# Editing a nanobody against an HD domain-containing protein

Let's begin with an arginine. It sits near the end of a helix in our target, an HD domain-containing protein from Dictyobacter kobayashii, and the starting nanobody engages both its charged side chain and its backbone. Every structure and binding effect we discuss is inferred by computation, not observed in an experiment.

Here is the target: MPPLSTADYNEVKSWLPAQAYALFRTMTVADQQHSLRVCRGLQERGCREPDMLAAALLHDVGKAEGRVPFWTRPTIVLGKRLTPALLQSSVLPPEQIEGSQCARWRRSLSYAWYHAEVGALLAAAAGLSERSVLYIRTHHQPHGPAAELHQVDEVS

And here is the starting nanobody: QVQLVESGGGSVQAGGSLRLSCAASGYTFNDDVMAWFRQAPGKGDERVAVIAPGFGFANYADSVKGRFTISQDNAKNTVYLQMNSLKPEDTALYYCASEDLDDPDPNYYNWGQGTQVTVSS

Here is the predicted structure of the unmutated complex.
Amino acid sequence: MPPLSTADYNEVKSWLPAQAYALFRTMTVADQQHSLRVCRGLQERGCREPDMLAAALLHDVGKAEGRVPFWTRPTIVLGKRLTPALLQSSVLPPEQIEGSQCARWRRSLSYAWYHAEVGALLAAAAGLSERSVLYIRTHHQPHGPAAELHQVDEVS
Amino acid sequence: QVQLVESGGGSVQAGGSLRLSCAASGYTFNDDVMAWFRQAPGKGDERVAVIAPGFGFANYADSVKGRFTISQDNAKNTVYLQMNSLKPEDTALYYCASEDLDDPDPNYYNWGQGTQVTVSS
């Protein structure tokens, strides 16, 4: 896939604090392009909320396979225990996903929720606002606080 | 002035392991993104691993996930790439790059000369 242009990167940089921009640069080119399309899609729908636009740019940062900071794992486990009962009953902690014989849909939901939590924690550490963090944490929910982000993400 | 020097390349049989090192000078890892790239003969550059030193967060290309691990040692200003379960298709010139976020061109990477990795069947 072609890389983002210098103008594209300057646009991204304009919405993000420096450490958050560094996290954006760790995403794959495909995820960078997708996230910028989502950000632009929100703007095309009239969204001017900086917190939502910043969240759009980083909403998939927790999707990265590989090493996560050790300090995020206990917080993610506690976050799953505080998730609404319906969602919590359907998702597994990362330690239980691998090697389990759970249904494919449950495994997929568990990874999505876990990655949203990782992304939210990384975004908070990188200086995004509490509202941006909430939007990233909930971006997979069709009717949650980030419903508009979810909607644009689905068609992008 | 950033300087990056790669080492640790060489020849290895398929299934083997190598550990690459990238020593940086004129620069601290706390503020920048570091990456390993490879260029196979007749192919374009591929970013195989990336690390954000301030977070300890890493990401990998699909082609190397589960086999390669990027890590850092801030005391030595060195980034490592541990390559396990090597395959002949991993044969490439490997080089590290840093992203200078203060550079006017956000696409700019400081990079080294590279170290050759050859994996035989």

We number residues sequentially along each chain, without an antibody scheme. Our arginine is target R25, and it forms a salt bridge with binder E99. Binder R47, in the framework, hydrogen-bonds to the backbone of target R25, T26 and M27. CDR2 gathers around target T26, while CDR3 reaches toward target Y9 and Y21.

At each step we edit the best design so far, called the reference, and compare the result with it.

## Step 1: V50→D

We start in CDR2 with V50→D, and predicted affinity is far lower. The valine rests against target T26, whereas the aspartate variant cannot be placed on the target with confidence. A plausible reading is that this spot suits a small nonpolar group, and that burying a charge here costs too much.

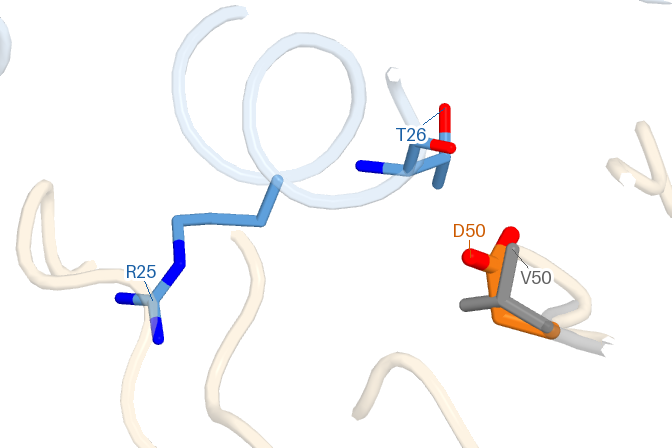
V50→D near target R25 and T26, with the old side chain in gray, the new one in orange and target residues in blue. Throughout, dashed lines are the polar contacts of just the one model drawn; some don't hold up in repeat predictions, and the text doesn't count them.

## Step 2: V50→Y

With V50→Y, predicted affinity is again much lower, and no reliable binding geometry emerges. Tyrosine has plenty of nonpolar surface to offer target T26, but its ring probably needs more room than valine leaves. Together, these steps suggest that both size and polarity matter here.

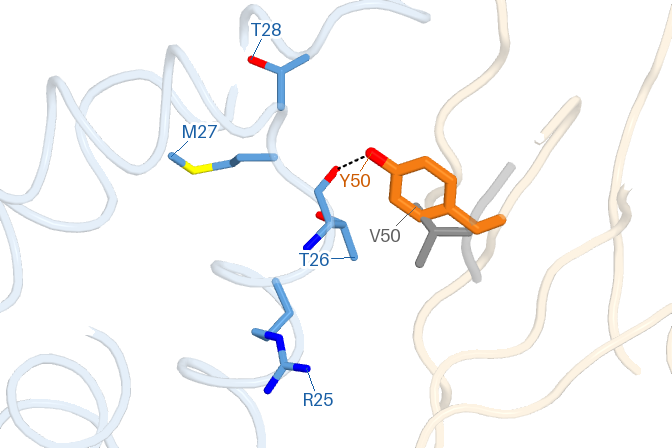
V50→Y beside target R25, T26, M27 and T28.

## Step 3: F57→Y + P106→A

Pairing F57→Y in CDR2 with P106→A in CDR3 gives lower predicted affinity. In the reference, F57 lies among target T26, A64, V68, P69 and L122. Binder P106 sits against target T6, Y9 and N10, and its backbone hydrogen-bonds to target R25.

The variant's position is uncertain. The added hydroxyl may fit poorly, or losing the proline ring may loosen the loop; we cannot separate the two.

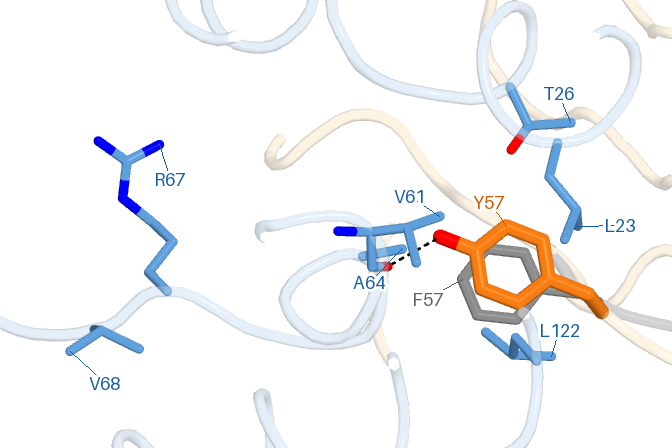
F57→Y among target L23, T26, A64, V68 and L122.

## Step 4: F57→S + N59→Q

Predicted affinity is far lower for F57→S + N59→Q, both in CDR2, and the model finds no convincing complex. Serine gives up the ring at 57. Binder N59 hydrogen-bonds to the backbone of target T26 and touches target A64, and glutamine's extra carbon could push the amide out of register. Either edit might be responsible.

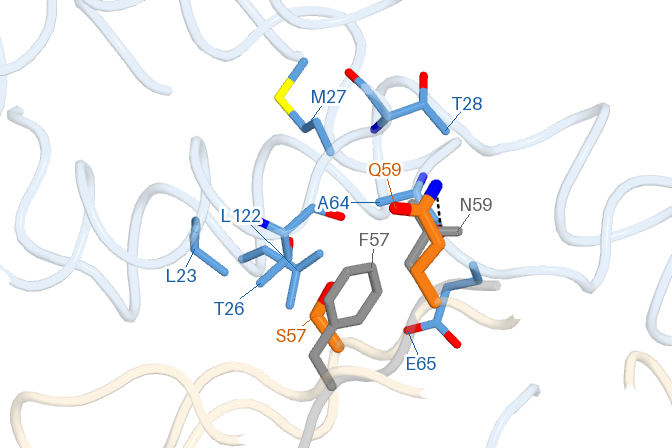
F57→S + N59→Q near target L23, T26, A64 and L122.

## Step 5: A58→Q

The single CDR2 edit A58→Q leaves predicted affinity much lower, with no dependable placement. The alanine makes a backbone-to-backbone hydrogen bond with target R67. Glutamine could in principle make the same bond, so the contacts don't explain this result. The starting design is still our reference.

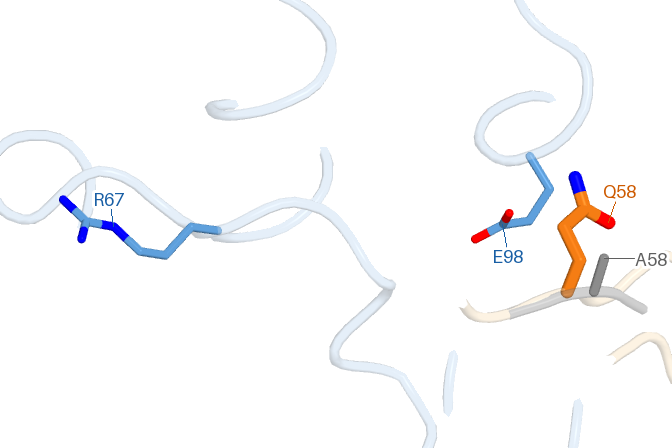
A58→Q with target R67 and E98.

## Step 6: F57→H + D102→E

For F57→H + D102→E, predicted affinity is higher. The histidine keeps contact with target T26 and L122, picks up L23, and lets go of A64, V68 and P69. Binder position 102, in CDR3, has no consistent contact before or after.

A smaller, more polar ring may settle better along these helices, although the edits arrive together and neither can claim the gain. Both go into the new reference.

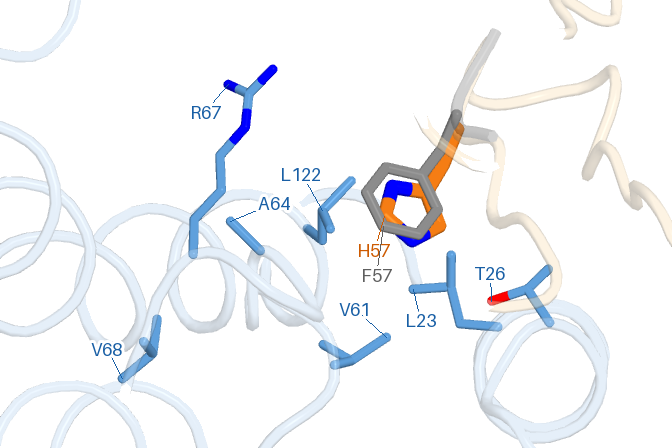
F57→H among target L23, T26, V61, A64 and L122.

## Step 7: G54→A

G54→A, in CDR2, also brings higher predicted affinity, and we keep it. Neither residue makes lasting contact with the target. Alanine restricts the backbone more than glycine does, so it may steady the loop that carries binder F55, but that is conjecture.

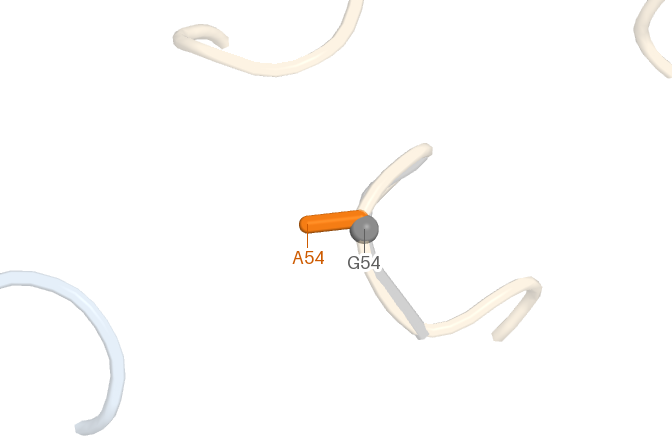
G54→A, with no target residue close enough to draw.

## Step 8: N30→E

In CDR1, N30→E gives higher predicted affinity and joins the reference. The edit adds a negative charge, yet neither the old nor the new side chain holds on to the target. The interface offers no direct explanation.

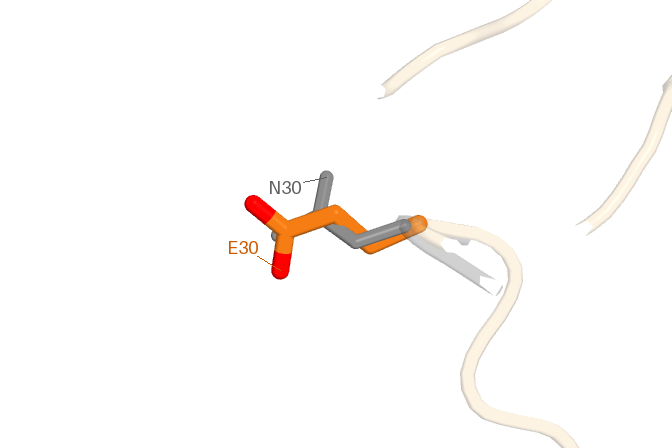
N30→E, with no target residue near enough to show.

## Step 9: F55→Y + A58→H + L101→F

With F55→Y + A58→H + L101→F, predicted affinity is far lower. In the reference, F55 lies on a mostly nonpolar patch formed by target Q19, L23, A125 and A126. Binder A58 now only grazes target A64, and binder L101, in CDR3, leans on target Y21 and A22.

All three side chains grow, and the complex can no longer be modelled with confidence. Crowding is possible, but we cannot say where.

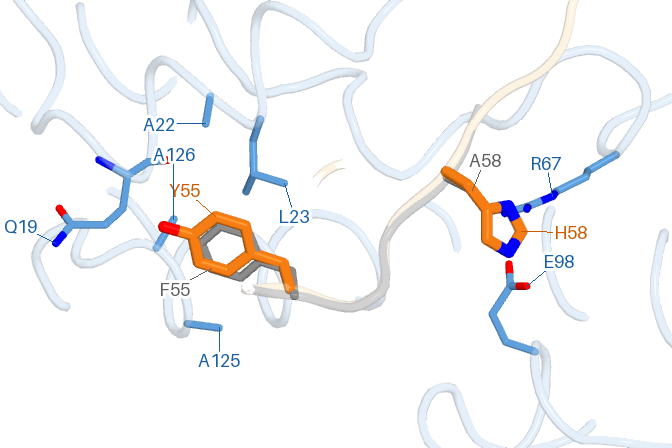
F55→Y + A58→H with target Q19, L23, R67, A125 and A126.

## Step 10: F55→G + L101→D + P106→A

F55→G + L101→D + P106→A likewise has much lower predicted affinity and no trustworthy placement. Glycine strips the ring from the patch around target L23, aspartate brings a charge toward target Y21 and A22, and alanine offers less surface to target T6 and Y9. The combined loss of nonpolar contact is a likely cause.

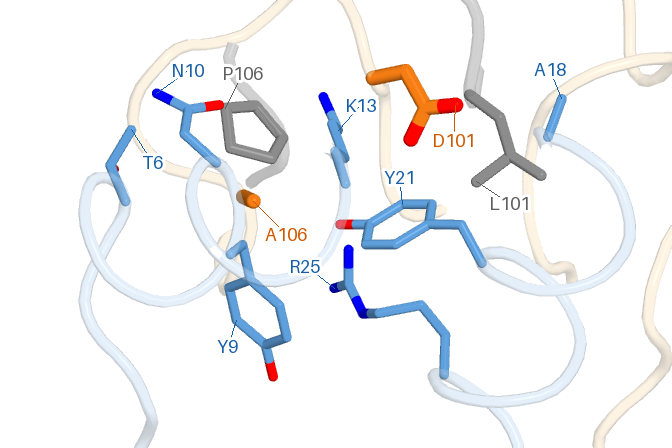
P106→A + L101→D near target T6, Y9, K13, Y21 and R25.

## Step 11: L101→V + D105→E

The CDR3 pair L101→V + D105→E leaves predicted affinity essentially unchanged. Valine keeps leucine's contacts with target Y21 and A22, adds A18, and makes a backbone hydrogen bond to target K13. At binder position 105, a faint contact with target T6 disappears. Notice that a longer list of contacts need not mean a better design. The reference stays.

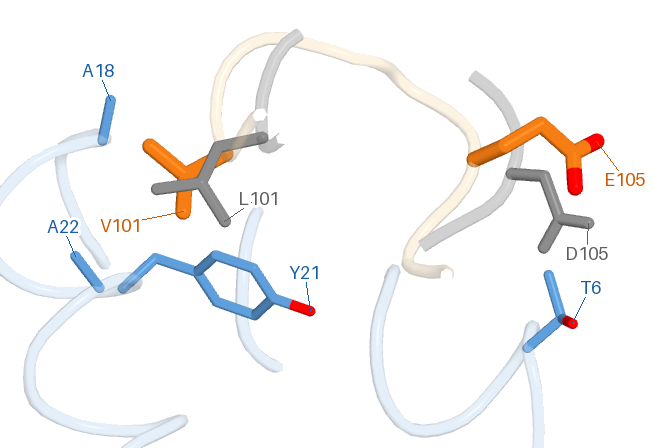
L101→V + D105→E beside target T6, A18, Y21 and A22.

## Step 12: A58→R + L101→V + D103→E

Predicted affinity is about level for A58→R + L101→V + D103→E. Binder R58 touches target E65 and hydrogen-bonds to it through the backbone, while V101 behaves as before. In CDR3, position 103 goes from brushing target K13 to a backbone hydrogen bond with it. Binder V33 also reaches target R25, and binder P106 reaches target N10.

We keep none of these edits, but we learn that position 58 can accept a long side chain, at least in this setting.

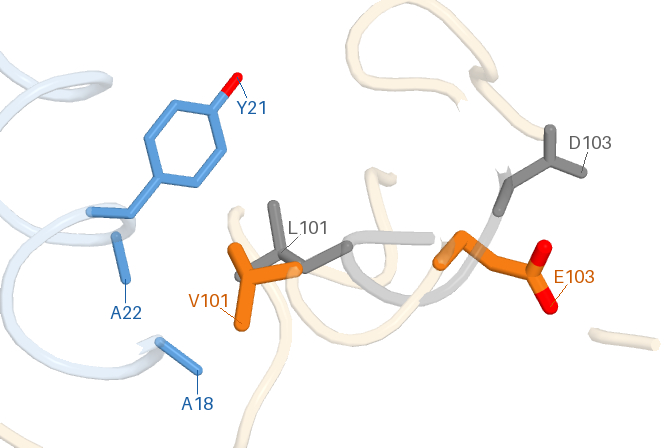
L101→V + D103→E near target A18, Y21 and A22.

## Step 13: N59→W

N59→W on its own gives far lower predicted affinity, and the variant's position on the target is unresolved. Tryptophan replaces the small amide that bonds to the backbone of target T26 and sits beside target A64. It probably disrupts that bond and crowds the space.

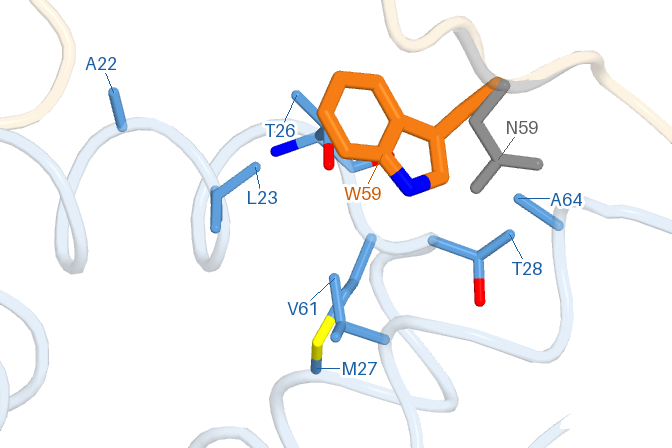
N59→W among target T26, M27, T28, V61 and A64.

## Step 14: L101→V + D105→E + Y108→F

With L101→V + D105→E + Y108→F, all in CDR3, predicted affinity is higher. V101 again meets target K13, A18, Y21 and A22, and E105 again leaves target T6. Binder V33 gains contact with target R25, while binder P106 loses its backbone bond to that arginine.

Step 11 tests the first two edits on the same reference with little effect, so the difference points to Y108→F, at least in their company. Position 108 has no stable target contact either way, so dropping the hydroxyl may act through the loop's shape. All three edits carry forward.

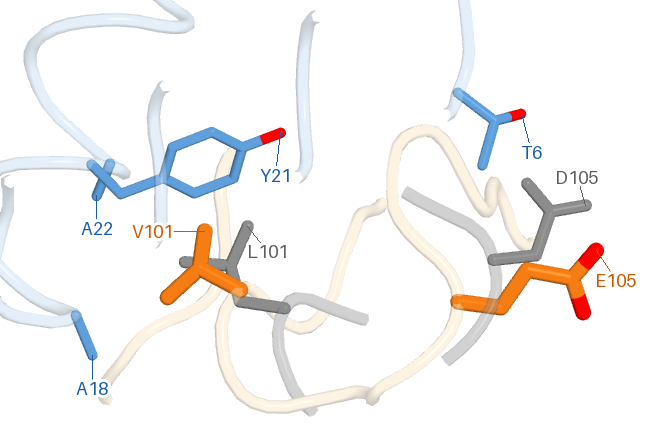
L101→V + D105→E with target T6, A18, Y21 and A22.

## Step 15: F55→Y + N59→A + P106→I

For F55→Y + N59→A + P106→I, predicted affinity is much lower, and no credible complex results. Tyrosine brings a hydroxyl to the patch around target L23, alanine removes the amide facing target T26, and isoleucine replaces the rigid ring beside target Y9. Any of them could contribute.

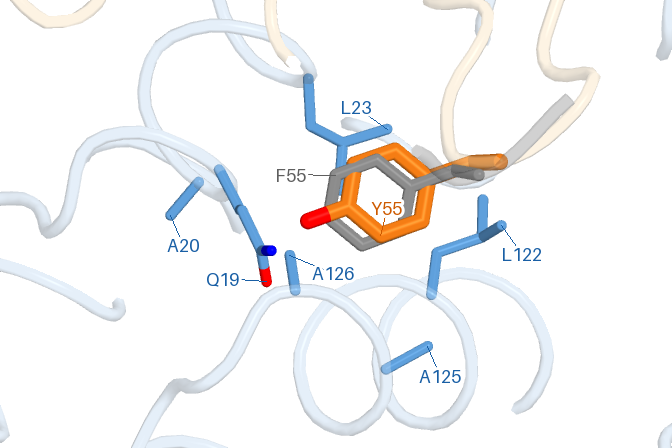
F55→Y near target Q19, L23, L122, A125 and A126.

## N30→E + G54→A + F57→H + L101→V + D102→E + D105→E + Y108→F

The best design overall comes from step 14. Its predicted affinity is far higher than the starting nanobody's, and its interface is modelled with confidence.

Here is its sequence: QVQLVESGGGSVQAGGSLRLSCAASGYTFEDDVMAWFRQAPGKGDERVAVIAPAFGHANYADSVKGRFTISQDNAKNTVYLQMNSLKPEDTALYYCASEDVEDPEPNFYNWGQGTQVTVSS

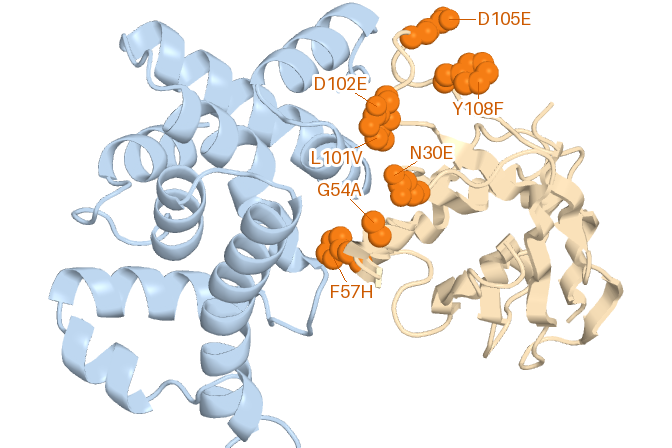
The final complex, with the target in pale blue, the binder in pale orange and the side chains that differ from the start as orange spheres.

So what does this target want? Around target R25 and T26, the predictions favor a compact nonpolar residue at binder position 50 and asparagine at 59. Binder R47 keeps its bonds to the target backbone and E99 its salt bridge, though neither is tested by an edit.

On one side, they favor F55 on the patch around target L23, together with H57, which in the final model hydrogen-bonds to target E65 and the backbone of target V61. On the other, they favor valine or leucine at 101 against target Y21 and A22, and P106 against target Y9. The evidence at 55, 57, 101 and 106 comes only from combined edits. Away from the contacts, E30, A54 and F108 appear to help.

The predictions argue against aspartate or tyrosine at 50, tryptophan at 59, and glutamine at 58 in the starting design. They also urge caution with F55 and P106, since every combination that replaces either has lower predicted affinity.